Scientist: The target is an ester cyclase from a Bacteroidota bacterium, possibly one domain of it: MATTDVVKLNEQVIETWNRHDTDKFLALCDESIVWTINKGPETFKGKQQVKEYFENWRNAFPDLNIRIRNTVSNADQISVEYEFTGTHKGDLRTRPDMPEINPTNKRVTAYGCYTARVKGGKLAEVNNYPDRLGLIDQLGVLESLHQSVH

The starting design is a 93-residue minibinder: SNPKELYKKLIKLAYEYRDEIMSEDEEKIAKVVDKVDESFLTDENVDAIIKFFDKYPPPKKYQKAYEKAKKAKGDEKAKKLIAVLLLVMLNGF

Where does it sit?

Colleague: Along the target's helical stretch from Arg132 to His146, and against its loop from Thr94 to Ile101. The binder's first helix lies along the former, with Tyr15 hydrogen-bonding to the target's Asp131. The binder's Phe52 and Met89 cover target leucines, while its Tyr56 and Phe93 reach the target's Met98 and Val141. All structures and outcomes here are computed, with no experiment behind them.

Scientist: What does Ile49Trp/Pro58Trp do to the binder?

Colleague: It is predicted to be neutral, so the starting design remains the current lead. Ile49 has no steady contact, and Pro58 only grazes the target's Arg95. The tryptophans merely brush the target's His146 and Met98, respectively. The binder shifts, trading some contacts for others, and the added bulk apparently finds little to bury.

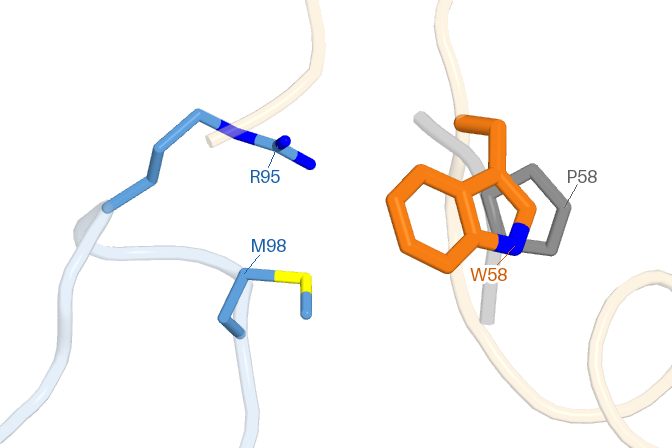
Pro58Trp near the target's Arg95 and Met98, with the old side chain gray, the new one orange and target residues blue. The close-ups each come from a single predicted structure, whose polar contacts are dashed; some don't hold up in repeat predictions, and the text doesn't count them.

Scientist: How about Lys4Arg/Tyr15Phe?

Colleague: The calculation disfavors it. Arg4 rests on the target's His146 just as lysine does. Phe15 still meets the target's Leu133, but without a hydroxyl it gives up the hydrogen bonds to Asp131 and the Gly134 backbone. That is the likelier cost, although the swaps aren't separated.

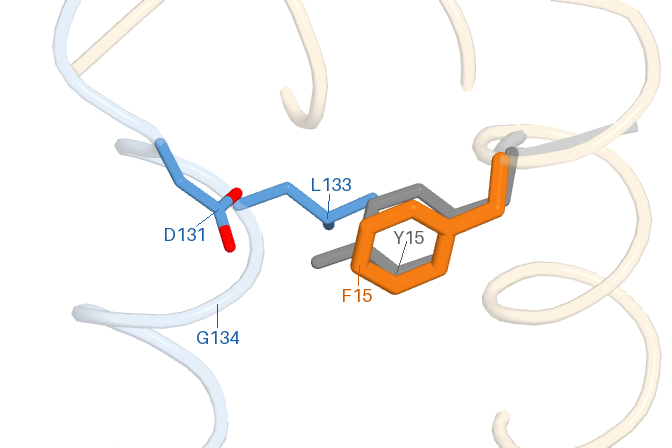
Tyr15Phe beside the target's Asp131, Leu133 and Gly134.

Scientist: And Tyr7Trp/Ile49Met/Phe93Lys?

Colleague: This mutant is predicted to be strongly deleterious, and it has no reliable placement on the target. In the current lead, Tyr7 lies against the target's Leu142 and His146, Ile49 has no regular partner, and Phe93 nestles among the target's Met98, Ile136 and Val141. Burying a charged lysine there is plausibly expensive, but the other swaps may contribute.

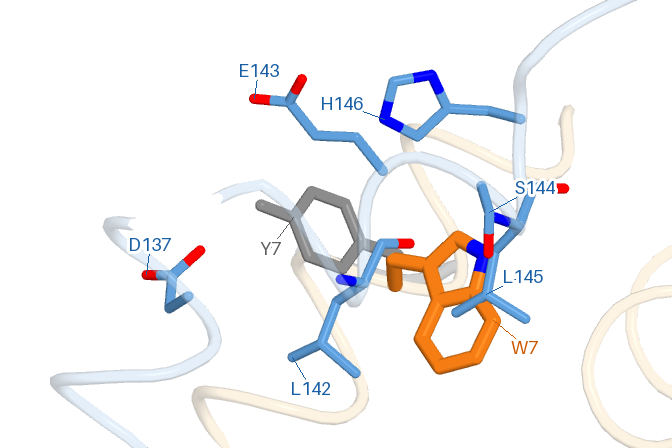
Tyr7Trp, laid onto the earlier design's pose, with the target's Asp137 and Leu142 through His146.

Scientist: What happens with Tyr15His/Phe93Met?

Colleague: It is predicted to destabilize the complex. His15 keeps the target's Leu133 but, like phenylalanine, makes neither of tyrosine's hydrogen bonds, perhaps because it is too short. Met93 holds the target's Met98 and Ile136 and forms backbone hydrogen bonds, yet loses Val141. Methionine seems to fill that hollow less fully than a ring, and either swap could be responsible.

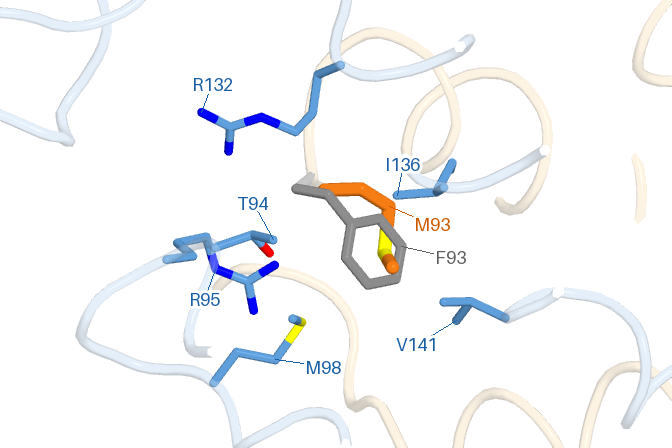
Phe93Met among the target's Thr94, Arg95, Met98, Arg132, Ile136 and Val141.

Scientist: Where does Pro3Val/Ala14Ile/Met89Phe come out?

Colleague: Disfavored. Val3 adds the target's Leu145 to the His146 that proline touches, while Ile14, like alanine, only skims the target's Leu133. Met89 spans the target's Leu133 and Leu142, whereas Phe89 retains just Leu142. The binder's Ile11 also loses contacts, and its Tyr15 loses the bond to the target's Asp131, suggesting that bulkier neighbors unsettle the first helix.

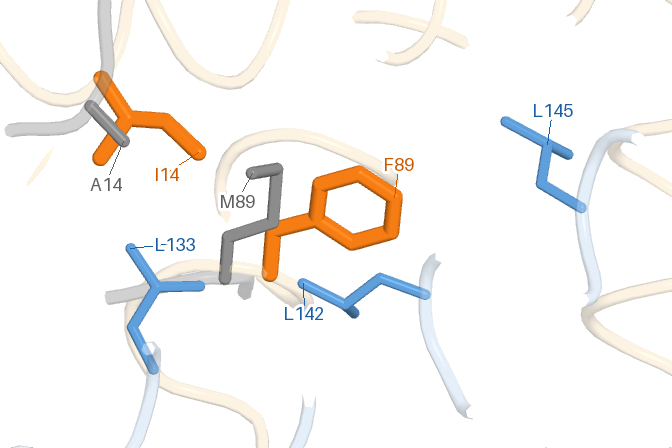
Met89Phe and Ala14Ile with the target's Leu133, Leu142 and Leu145.

Scientist: What about Tyr7Arg/Pro58Gln/Gly92Trp?

Colleague: It is predicted to be deleterious. Arg7 keeps tyrosine's partners and adds a salt bridge to the target's Asp137. Trp92 spreads over the target's Met98, Pro99, Ile101 and Val141, replacing glycine's backbone bond to Arg95 with one to Thr94. Gln58 stays marginal. However, the binder moves, parting its Ile11 from the target's Leu142 and its Phe52 from Leu145. The new contacts may come at the expense of the existing fit.

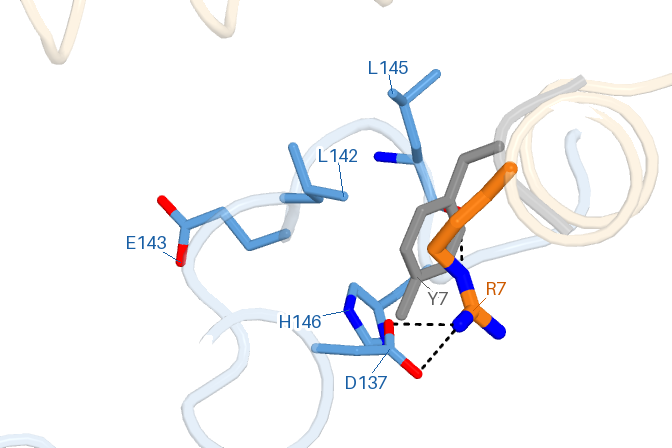
Tyr7Arg with the target's Asp137, Leu142, Glu143, Leu145 and His146.

Scientist: How does Pro59Glu/Phe93Ala fare?

Colleague: The calculation strongly disfavors it and finds no convincing bound arrangement. Pro59 normally leans on the target's Arg95, and glutamate would make that binder loop less rigid. Alanine at 93 would leave the ring's hydrophobic hollow mostly empty, which I suspect matters more.

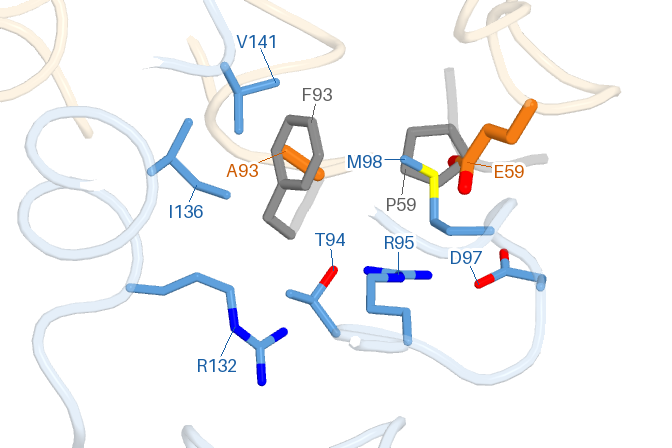
Phe93Ala and Pro59Glu with target residues including Arg95, Met98, Ile136 and Val141.

Scientist: And Ala14Leu/Lys55Glu?

Colleague: That pair is predicted to destabilize the complex. Position 55 hardly reaches the target's Pro99 with either charge. Leu14 makes fuller contact with the target's Leu133 than alanine does, but the binder's Ile11 loses the target's Asp137 and Leu142. The Ile14 mutant shows those same losses, so a large residue here may displace its neighbor along the helix.

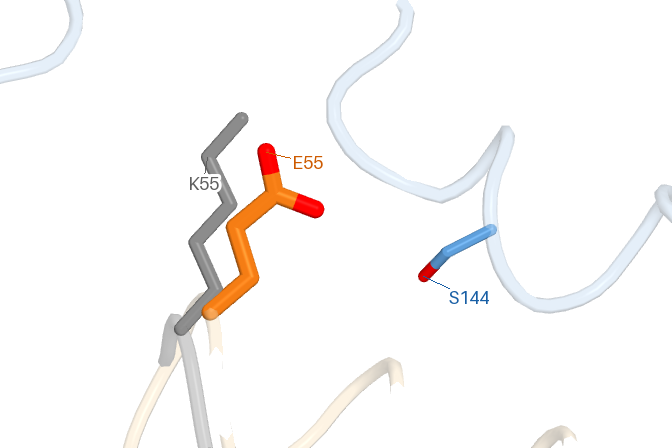
Lys55Glu with the target's Ser144.

Scientist: What is the verdict on Lys4Glu/Val46Ala?

Colleague: It is predicted to be beneficial and becomes the current lead. Glu4 lies against the target's His146, as lysine does, and position 46 stays off the interface. The binder's Ile11 and Leu90 both pick up the target's Leu133. Glutamate near a helix's amino terminus generally suits the helix dipole, which might help, but the swapped residues' contacts don't explain the gain.

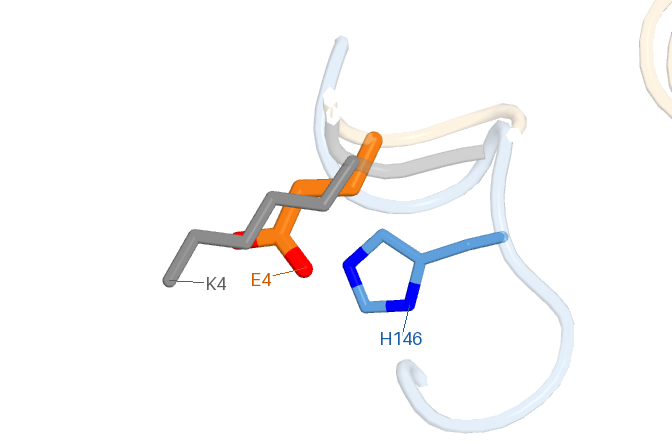
Lys4Glu next to the target's His146.

Scientist: From there, what does Ala48Lys/Lys51His/Tyr56Glu do?

Colleague: It is predicted to destabilize the complex severely. Where alanine just grazes the target's Leu145, Lys48 hydrogen-bonds to the backbone of the target's Gln147. Position 51 has no steady partner either way. Tyr56 covers the target's Met98 and Val141, and Glu56 lets go of both. A carboxylate is a poor match for that greasy surface, making it the main suspect.

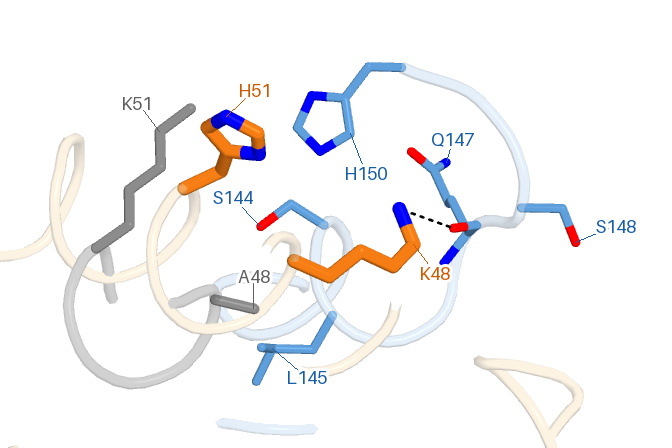
Ala48Lys and Lys51His with the target's Ser144, Leu145, Gln147, Ser148 and His150.

Scientist: How about Tyr7Lys/Lys61Arg?

Colleague: The calculation favors it, and it takes over as the current lead. Lys7 keeps tyrosine's packing on the target's Leu142 and Leu145, forms a salt bridge with Glu143 and hydrogen-bonds to His146. Unlike the unengaged Lys61, Arg61 touches the target's Pro41 and pairs with Asp97, though it also nears the like-charged Arg95. Either swap could supply the benefit. Arg7 forms a salt bridge too in a disfavored mutant, so positive charge there is no guarantee.

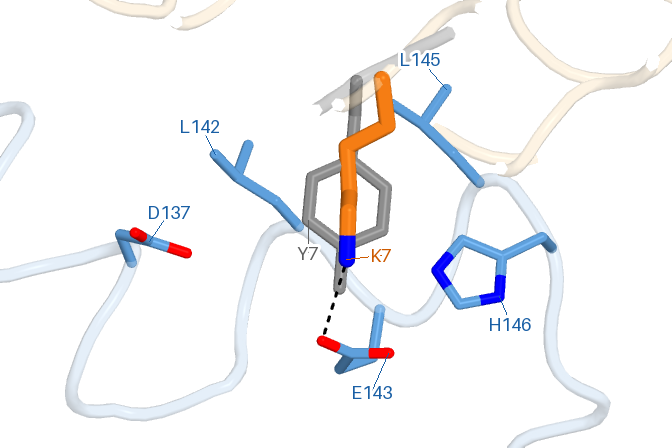
Tyr7Lys with the target's Asp137, Leu142, Glu143, Leu145 and His146.

Scientist: And Ser39Lys/Leu90Arg?

Colleague: This one is predicted to be deleterious. The binder's position 39 remains out of contact. Leu90 sits against the target's Leu133, while Arg90 only skirts it and Asp131, forming no salt bridge. The mutant seemingly surrenders hydrophobic contact without a polar one in return.

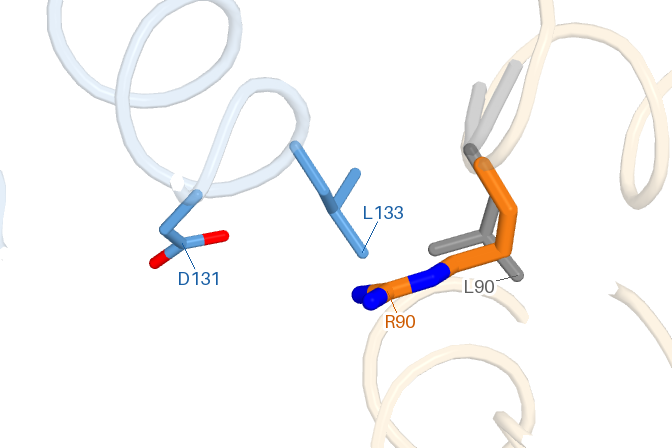
Leu90Arg near the target's Asp131 and Leu133.

Scientist: What comes of Ser23Asn/Glu26Pro/Gln63Lys?

Colleague: It is predicted to stabilize the complex, so these swaps join the current lead. None of the original residues contacts the target steadily, and of the new ones only Asn23 brushes the target's Lys39. The binder's Met22, however, now packs against that lysine and hydrogen-bonds to it through its own backbone, while the binder's Arg61 leaves the target's Pro41. The effect looks indirect, perhaps a reshaping of the turn between the first two helices.

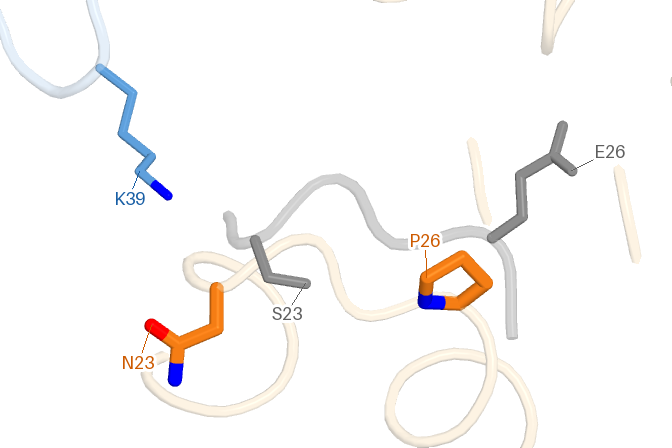
Ser23Asn and Glu26Pro with the target's Lys39.

Scientist: What does Phe52Asn/Pro57Trp give?

Colleague: A strongly disfavored mutant, with no dependable binding pose. Phe52 ordinarily covers the target's Val141, Leu142, Ser144 and Leu145, a largely nonpolar patch ill suited to small, polar asparagine. Pro57 rests on the target's Pro99 and makes a backbone hydrogen bond to Arg95, a geometry tryptophan could disturb. Both are credible causes.

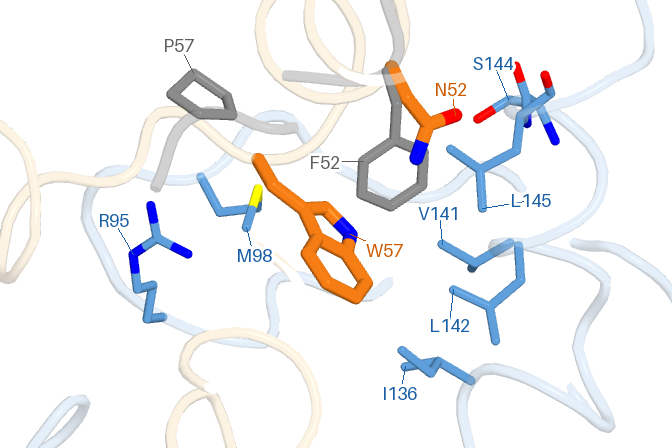
Phe52Asn and Pro57Trp, laid onto the earlier design's pose, with target residues including Arg95, Val141, Leu142 and Leu145.

Scientist: And Arg61Gln/Phe93Gln?

Colleague: It is predicted to be highly deleterious, again without a trustworthy pose. In the current lead, Arg61 only grazes the target's Lys39, whereas Phe93 is enclosed by the target's Thr94, Met98, Ile136 and Val141. Mutants with lysine, alanine or glutamine at 93 all lose a reliable pose, while the methionine mutant keeps one. None isolates the position, but together they suggest it needs a large hydrophobic side chain.

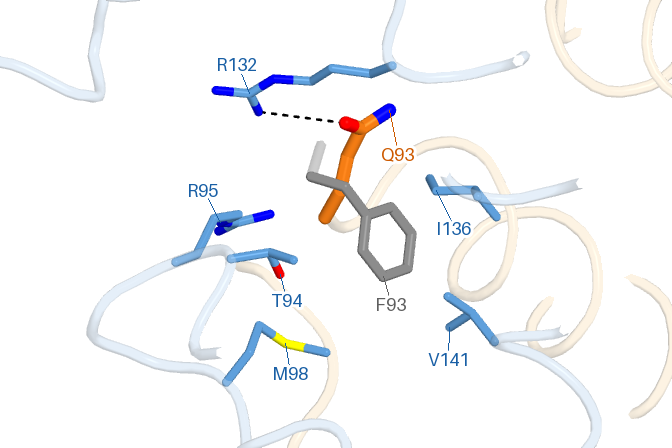
Phe93Gln among the target's Thr94, Arg95, Met98, Arg132, Ile136 and Val141.

Scientist: How does Pro57Ala/Met89Leu compare?

Colleague: The calculation disfavors it. Leu89 preserves methionine's contacts with the target's Leu133 and Leu142. Ala57 loses proline's backbone bond to the target's Arg95 and only skims Pro99. The binder's Tyr56 also releases the target's Met98, and its Met22 leaves the target's Lys39. Proline may hold the loop in shape, though a cost from leucine can't be excluded.

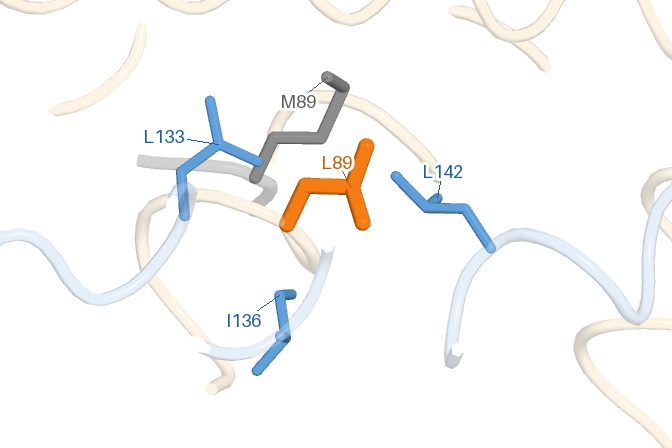
Met89Leu with the target's Leu133, Ile136 and Leu142.

Scientist: What about Pro3Asp/Glu4Asn?

Colleague: It is predicted to destabilize the complex. Asp3 gives up proline's contact with the target's His146, although Asn4 keeps that partner and adds Leu145. The binder's Lys7 also leaves the histidine, pairing with the target's Asp137 instead. A looser hold on His146 is a reasonable explanation.

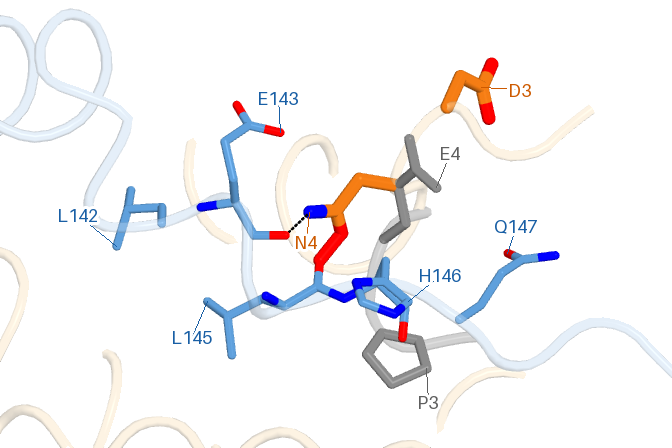
Glu4Asn and Pro3Asp with the target's Leu142, Glu143, Leu145, His146 and Gln147.

Scientist: Which design is best overall?

Colleague: The one carrying Lys4Glu/Tyr7Lys/Ser23Asn/Glu26Pro/Val46Ala/Lys61Arg/Gln63Lys. The calculation strongly favors it over the start and models its interface with confidence. Its sequence is: SNPEELKKKLIKLAYEYRDEIMNEDPEKIAKVVDKVDESFLTDENADAIIKFFDKYPPPKRYKKAYEKAKKAKGDEKAKKLIAVLLLVMLNGF

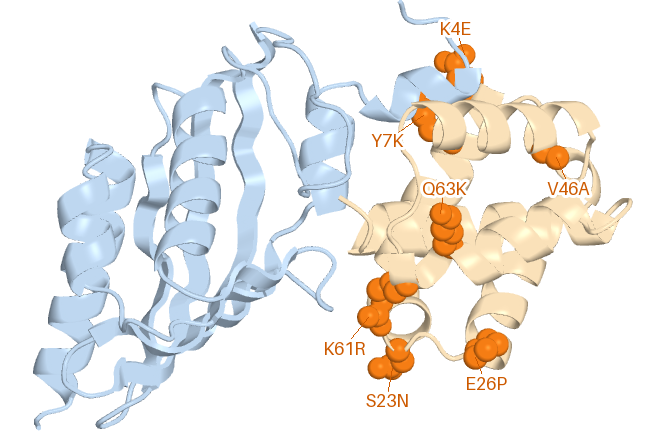
The whole final complex, with the target pale blue, the binder pale orange and side chains that differ from the start as orange spheres.

Scientist: So what does this target want from a binder?

Colleague: The predictions favor a conserved hydrophobic center, with changes made around its edge, though grouped swaps leave individual credit uncertain. The center needs a large nonpolar side chain, best phenylalanine, at binder position 93 for the target's Met98, Ile136 and Val141, and aromatic rings at 52 and 56 for the neighboring surface. The binder's Ile11, Met89 and Leu90 cover the target's Leu133 and Leu142.

Polar contacts appear to depend on reach and shape. The binder's Tyr15 supplies a hydroxyl for the target's Asp131 and Gly134, and its Pro57 and Gly92 present backbone to the target's Arg95. At the edge, the binder's Pro3, Glu4 and Lys7 gather around the target's His146, and its Met22 and Asn91 meet the target's Lys39. The salt bridges from Lys7 and Arg61 don't persist in the final model, so they look secondary.

The predictions argue against charged or small polar residues at binder positions 52, 56, 90 and 93, against replacing Tyr15 or Pro57, and against bulk at 14 or 92 that may gain contacts locally while displacing the rest of the interface.